Q: What is the target?

A: It is a bacterial protein containing a peptidase S24/S26A/S26B/S26C domain.

Q: The target sequence is MPKNLSDHLLALRKFYSTYQRLPSYAEILALFHWRSKNSAYKFMQKLHAQKIVQQTANGTFAPTNKLTGVKILGSIAAGFPSPAEEELTDAINLDQYLISHPTSSFLVRVSGDSMIEAGIQPNDLVIVERQRQPRSGDIVIAYVDDAWTMKRFAIHNKKIVLLPANKKYKPIYPTTELKIEGVVVGVVRKYH

The starting minibinder, 64 residues long, is MTYFVEARMRDGTFRYFFVPKERFSLYGQEAGYVDPDNPEEQLKAYYRKYFGDRLSEVKAYKFQ

Predicted structure:
């Protein structure tokens, strides 16, 4: 049974991973084998004071990145923090870090190698954001010459050019119409 | 010389059209002539009518 804040946080994180919400006061009592709602209230107030939860506009609590995120512990070359230093380290939710606009974003599985020199490989997922105006230097998902392609959007001498990041491929110079489906804002690759 | 049209669509996509100086068409249809007195406004009006409610914003520029 949890005996301190660290153990209570682990149990709370497991609850959140399962139910995707914070427990009610009654659920906190059951989870921690407490008998008094005052104990659950004090626990939530302690979490609020430590910024592990935040109060919403209607007075309920919502999690912060300190509860649900993954800690950033620094560089390998600098050494890892002690347990005490680790507890003070900020955390991020990776989806919130990678995806600023989830309602206008989507994923594309990479099937080609035209962007390999930009670090995008076959079987990567790219995060594509609509609503984002393309700028010179952006990597885009474009429809041109009756085909979809992923290329670097470039403006040179008042001309739009789609540039590969692979010497095997040639630039595309759109002549009549170019559609930009969205801008690539991130790459996700898993090894396991 | 080419006119450049940038259309921002309500679905969040962007369309770019490259319009020759003297005339324009869509999908190979309707050979029209660019109005020499007001080409950018003519092109914006055309694409506003063509796209209707799907269009959020349109800009037209002359390329040298």
């Amino acid at each position: 049974m949890p005996k301190n804040l660290s153990d209570h946080l682990l149990a709370l994180r497991k609850f959140y991973s399962t139910y995707q919400r914070l427990p009610s006061y009654a659920e906190i009592l059951a989870l921690f084998h407490w008998r008094s709602k005052n104990s659950a209230y004090k626990f939530m107030q302690k979490l609020h004071a430590q910024k592990i939860v935040q109060q919403t506009a209607n007075g309920t609590f919502a999690p912060t990145n300190k509860l649900t995120g993954v800690k950033i512990l620094g560089s390998i070359a600098a050494g890892f923090p002690s347990p005490a230093e680790e507890e003070l380290t900020d955390a991020i939710n990776l989806d919130q870090y990678l995806i600023s606009h989830p309602t206008s974003s989507f994923l594309v599985r990479v099937s080609g190698d035209s962007m390999i020199e930009a670090g995008i490989q076959p079987n990567d997922l790219v995060i594509v954001e609509r609503q984002r105006q393309p700028r010179s230097g952006d990597i885009v998902i474009a429809y041109v010459d009756d085909a979809w392609t992923m290329k670097r959007f470039a403006i040179h001498n008042k001309k739009i050019v789609l540039l590969p990041a692979n010497k095997k491929y040639k630039p595309i110079y759109p002549t009549t119409e170019l559609k930009i489906e969205g801008v690539v804002v991130g790459v996700v690759r898993k090894y396991h | 010389m080419t006119y450049f049209v940038e259309a921002r669509m309500r679905d969040g996509t962007f369309r770019y059209f490259f319009v020759p100086k003297e005339r324009f068409s869509l999908y190979g249809q309707e050979a029209g002539y660019v109005d020499p007195d007001n080409p950018e406004e003519q092109l914006k009006a055309y694409y506003r009518k063509y796209f209707g409610d799907r269009l959020s914003e349109v800009k037209a520029y002359k390329f040298q």

Where do they meet?

A: The binder's second strand pairs with the target's backbone from Thr176 to Ile180. The site also includes the target's Arg130 to Pro134 loop and residues between Phe153 and Ile160. All structures and outcomes here are computed, and none is confirmed by experiment.

Q: Each mutant is compared with the parent sequence, the best design so far. If aspartate 11 to asparagine is the only difference, does binding stay the same?

A: Yes, it is predicted to. Charged or neutral, this binder loop residue only grazes the target's Arg130. Asp11 stays.

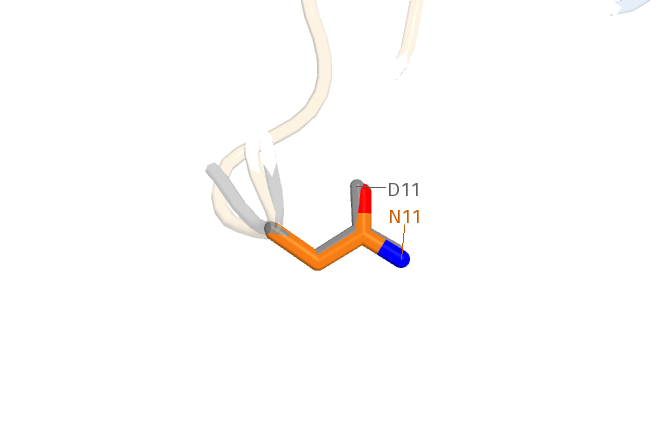
Aspartate 11 to asparagine, with the old side chain gray and the new orange; target residues, blue in other close-ups, are too distant to be drawn. Throughout, dashed lines are the polar contacts of just the one model drawn; a bond that most other predictions lack is treated as absent in the text.

Q: Does phenylalanine 4 to leucine increase binding, decrease it or leave it unchanged?

A: It increases predicted binding, so Leu4 enters the parent sequence. Both side chains rest against the target's Ile160 from the binder's first strand. The smaller leucine may fit more comfortably, though the contacts alone don't explain the gain.

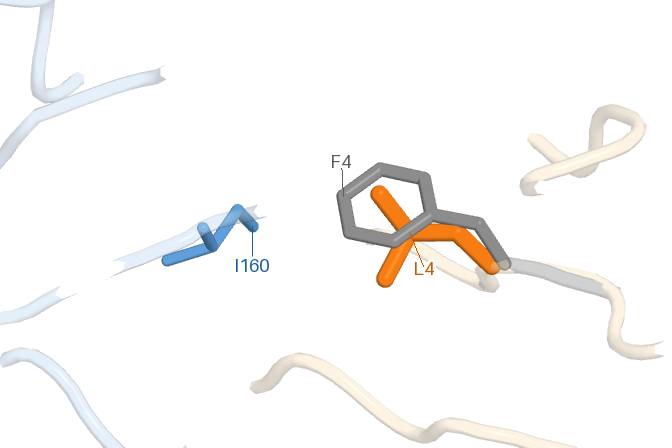
Phenylalanine 4 to leucine, beside target Ile160.

Q: Where does phenylalanine 14 to tryptophan land relative to the parent sequence?

A: On par in the predictions, so Phe14 stays. The larger ring loses the target's Arg132 but still lies against Gln133 and Pro134, and the backbone hydrogen bond to Ile180 holds.

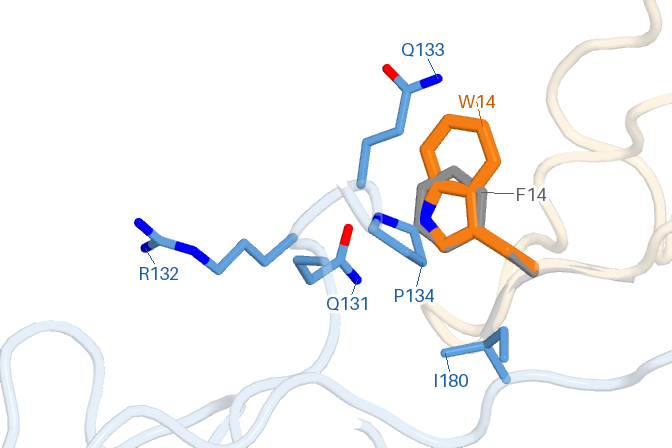
Phenylalanine 14 to tryptophan, with target Gln131 to Pro134 and Ile180.

Q: Would you keep or drop glutamate 6 to lysine?

A: Drop it; predicted binding suffers. Glu6 hydrogen-bonds to the target's Gln133, which lysine hardly reaches. A carboxylate can accept a hydrogen bond from glutamine's amide and lysine cannot, which may explain the loss.

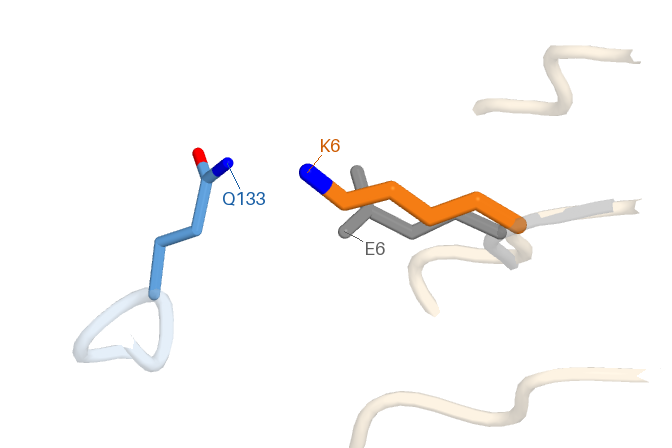
Glutamate 6 to lysine, beside target Gln133.

Q: Does arginine 8 to lysine make a better or a worse binder?

A: Neither; modelled binding is comparable, and Arg8 stays. It hydrogen-bonds to the backbone of the target's Gln131 in the starting design, but only brushes that residue in the current parent sequence, as does lysine.

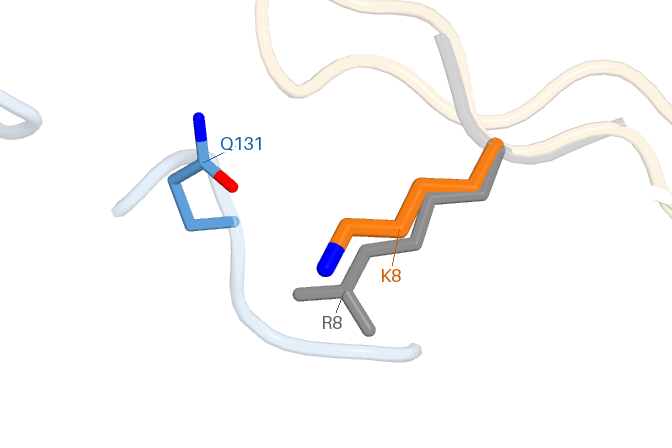
Arginine 8 to lysine, beside target Gln131.

Q: Would the serine 56 to leucine mutant bind more weakly or more strongly?

A: More strongly, by prediction, and Leu56 is carried forward. Neither residue has a lasting contact with the target, so the interface offers no explanation. Leucine might help stabilize the binder's third strand, where it sits.

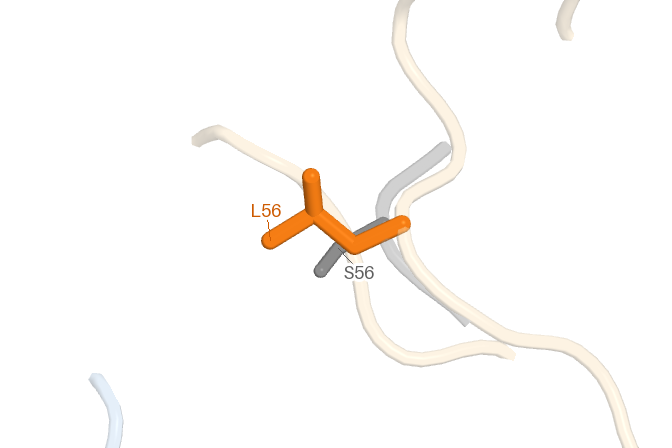
Serine 56 to leucine, with no target residue near enough to draw.

Q: With tyrosine 16 to leucine as the only change, does binding remain the same?

A: No, it is predicted to fall sharply, so Tyr16 stays. From the second strand, tyrosine nestles against the target's Ile160, Leu178 and Ile180, and its backbone hydrogen-bonds to Leu178. The mutant cannot be placed reliably on the target, so its contacts are unknown. Leucine may be too small to cover this hydrophobic patch.

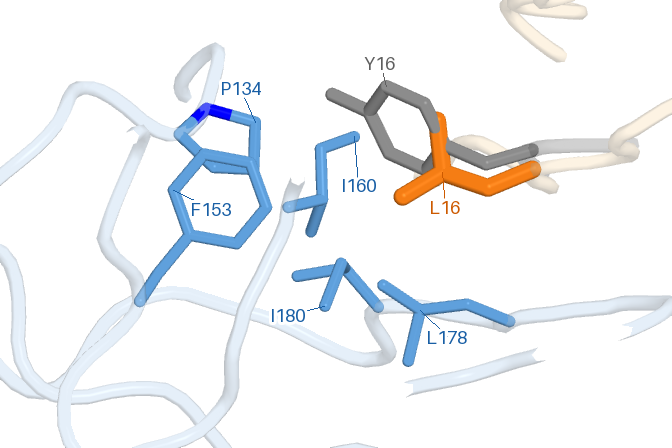
Tyrosine 16 to leucine, laid onto the parent sequence's pose, with target Phe153, Ile160, Leu178 and Ile180.

Q: How would you classify the effect of phenylalanine 14 to tyrosine?

A: Predicted binding is unchanged, and Phe14 remains. Tyrosine keeps the contacts with the target's Arg132, Gln133 and Pro134 and the backbone bond to Ile180. Binder Tyr16 also gains target Phe153, and binder Phe18 gains target Glu177, without evident benefit.

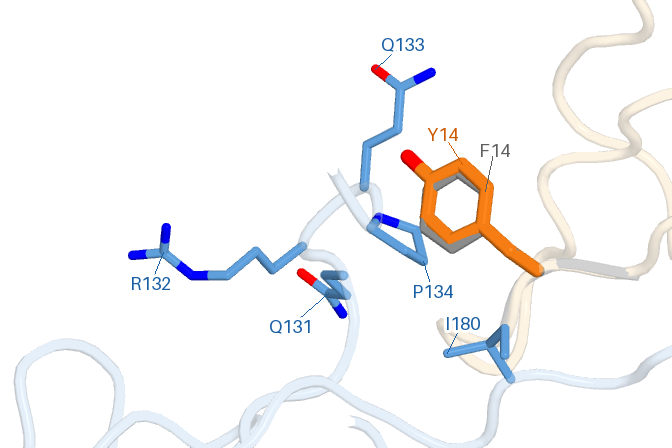
Phenylalanine 14 to tyrosine, with target Gln131 to Pro134 and Ile180.

Q: Where does glutamine 64 to aspartate rank?

A: Level with the parent sequence, as computed, so Gln64 stays. This terminal residue only skims the target's Lys158. Aspartate could in principle pair with that lysine, but it forms no consistent contact.

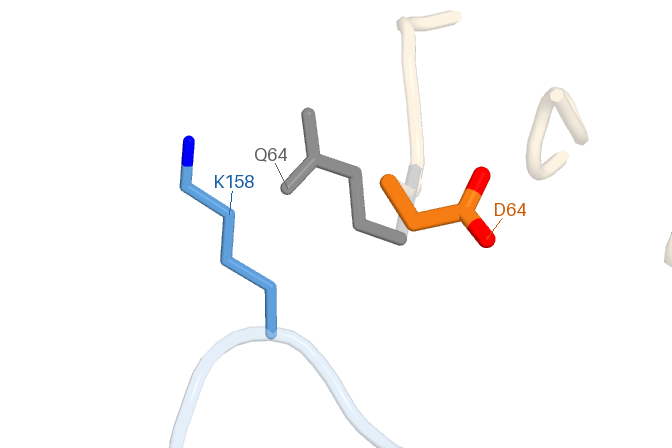
Glutamine 64 to aspartate, near target Lys158.

Q: Is phenylalanine 18 to aspartate one to keep or drop?

A: Either would do; predicted binding hardly shifts, and Phe18 stays. Its ring lies against the target's Ile160, Pro174, Thr175 and Thr176, with a backbone hydrogen bond to Thr176, whereas aspartate just grazes Pro174 and Thr176. Elsewhere, binder Tyr16 gains target Phe153, binder Phe63 loses target Lys159, and binder Arg15 nears the target's like-charged Lys179. The contacts don't explain why losing so much packing costs so little.

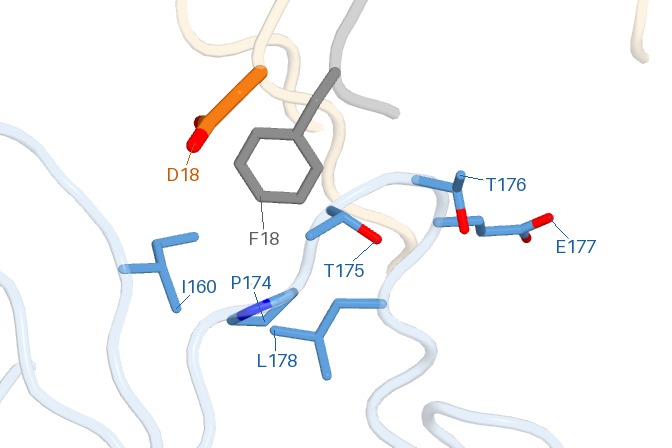
Phenylalanine 18 to aspartate, with target Ile160 and Pro174 to Leu178.

Q: Is the binder better or worse with phenylalanine 18 to leucine?

A: Worse, by prediction, so Phe18 stays again. Leucine keeps the backbone bond to the target's Thr176 but packs only against Thr175. Binder Arg15 again approaches target Lys179, while binder Tyr16 and Phe63 gain target Phe153 and Ile155, respectively. Lost packing alone cannot explain the result, since aspartate loses more and is tolerated.

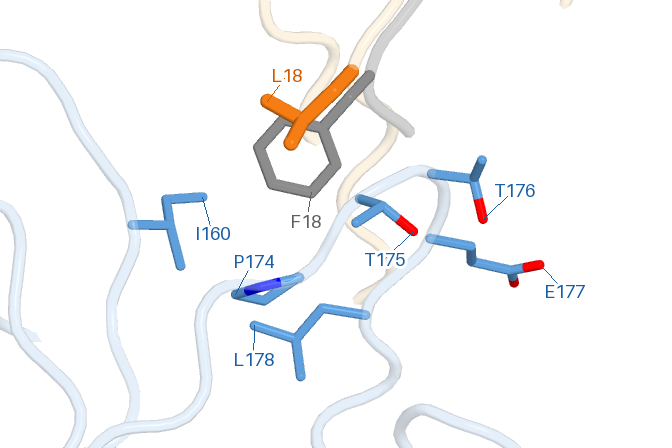
Phenylalanine 18 to leucine, with target Ile160 and Pro174 to Leu178.

Q: Would leucine 4 to phenylalanine weaken or strengthen binding?

A: It is expected to weaken it, so Leu4 is retained. Both residues again touch the target's Ile160. The preference for leucine persists with Leu56 present, perhaps as a matter of shape.

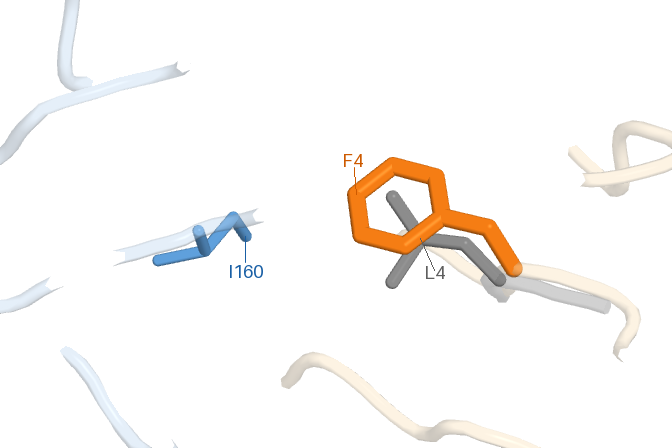
Leucine 4 to phenylalanine, beside target Ile160.

Q: If phenylalanine 63 to alanine is the sole mutation, is binding the same?

A: No, it is predicted to increase, and Ala63 joins the parent sequence. In this binder loop, phenylalanine touches the target's Lys158 and Lys159, and alanine only Lys158. However, binder Leu4, Tyr16 and Phe18 gain target Lys158, Phe153 and Glu177, respectively. Removing the ring may let them settle closer.

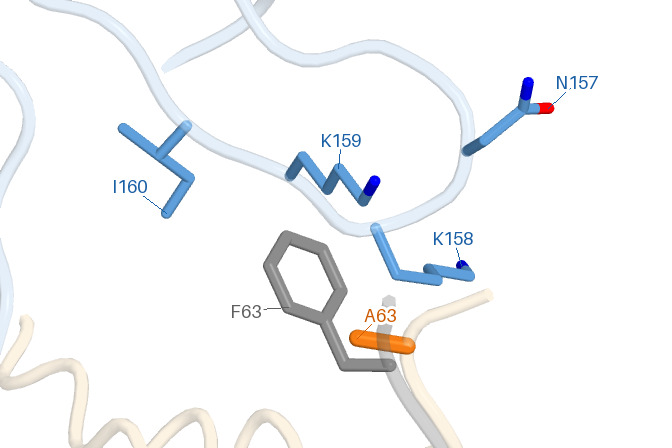
Phenylalanine 63 to alanine, with target Asn157 to Ile160.

Q: Is binding increased, decreased or unchanged by tyrosine 16 to isoleucine?

A: Decreased in the predictions, so Tyr16 stays. Isoleucine retains the target's Phe153, Ile160 and Leu178, including the backbone bond, but loses Ile180. Binder Leu4 comes away from target Lys158 and Ile160, and binder Glu6 loses its bond to target Gln133, although binder Phe14 gains target Gln131. A shorter side chain here seems to unsettle its neighbors.

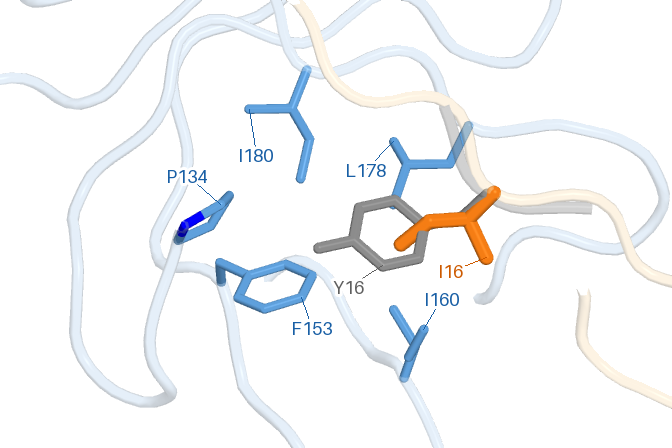
Tyrosine 16 to isoleucine, with target Phe153, Ile160, Leu178 and Ile180.

Q: Where does tyrosine 16 to leucine land now that the parent sequence has Ala63?

A: Far below it in predicted binding, and Tyr16 remains. Leucine keeps the backbone bond and touches the target's Leu178 and Ile180, but misses Phe153 and Ile160. Binder Leu4, Glu6 and Phe18 also lose their links to target Lys158, Gln133 and Glu177, respectively. Each aliphatic replacement covers only part of the patch, suggesting that the ring's reach matters.

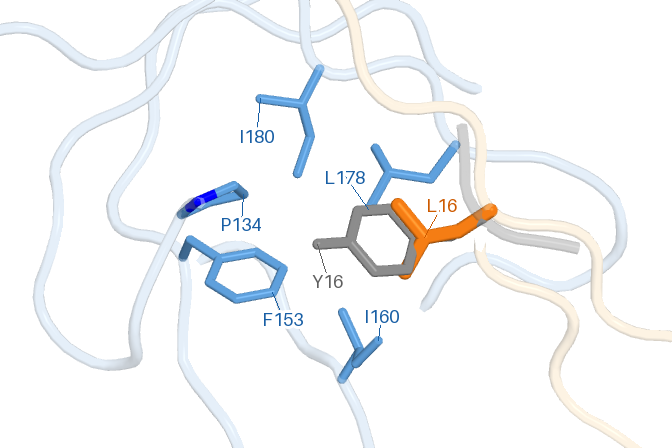
Tyrosine 16 to leucine, with target Phe153, Ile160, Leu178 and Ile180.

Q: Would you keep or drop aspartate 53 to lysine?

A: Either way, computed binding is about the same, so Asp53 stays. Neither residue engages the target from this binder loop, which probably makes the charge reversal harmless.

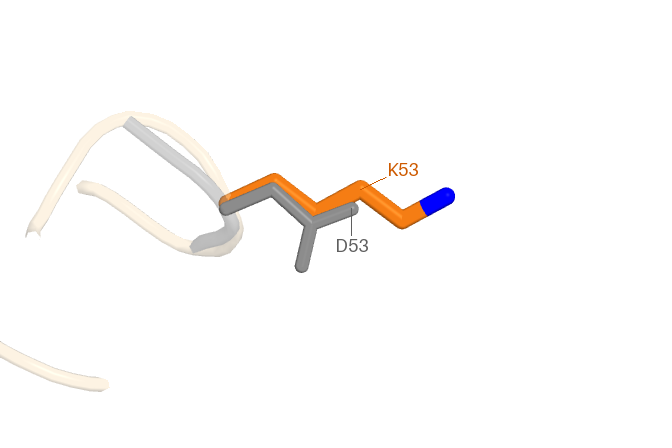
Aspartate 53 to lysine, with no target residue near enough to draw.

Q: Which design is best overall?

A: The one combining phenylalanine 4 to leucine, serine 56 to leucine and phenylalanine 63 to alanine. It is predicted to bind far better than the start, with a confidently modelled interface.

Its sequence is MTYLVEARMRDGTFRYFFVPKERFSLYGQEAGYVDPDNPEEQLKAYYRKYFGDRLLEVKAYKAQ

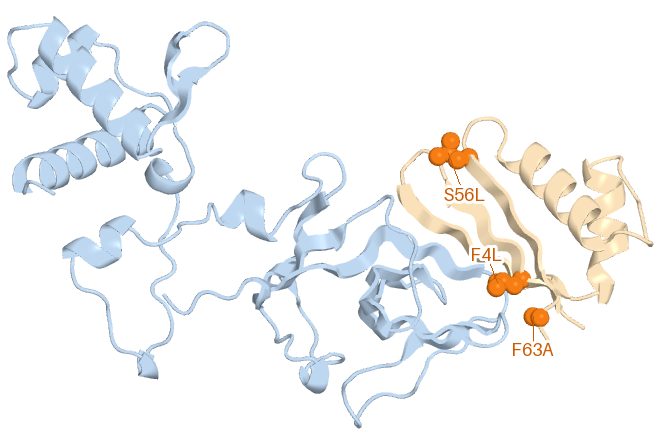
The final complex, with the target pale blue, the binder pale orange and the side chains that differ from the start as orange spheres.

Q: What does this target want from a binder?

A: The predictions favor a strand whose backbone at positions 12, 14, 16 and 18 hydrogen-bonds to the target's Gln131, Ile180, Leu178 and Thr176. They favor tyrosine at binder position 16, spanning the target's Phe153, Ile160, Leu178 and Ile180. Alongside it, they prefer binder Leu4 against target Ile160, binder Glu6 bonded to target Gln133, a small residue at 63 and, away from the interface, leucine at 56.

Binder position 14 accepts phenylalanine, tyrosine or tryptophan, and position 18 does about as well with aspartate as with phenylalanine. Binder Arg15 forms a salt bridge with target Glu177, though no mutant tests its value. The predictions argue against leucine or isoleucine at 16, lysine at 6, leucine at 18, and phenylalanine at 4 or 63.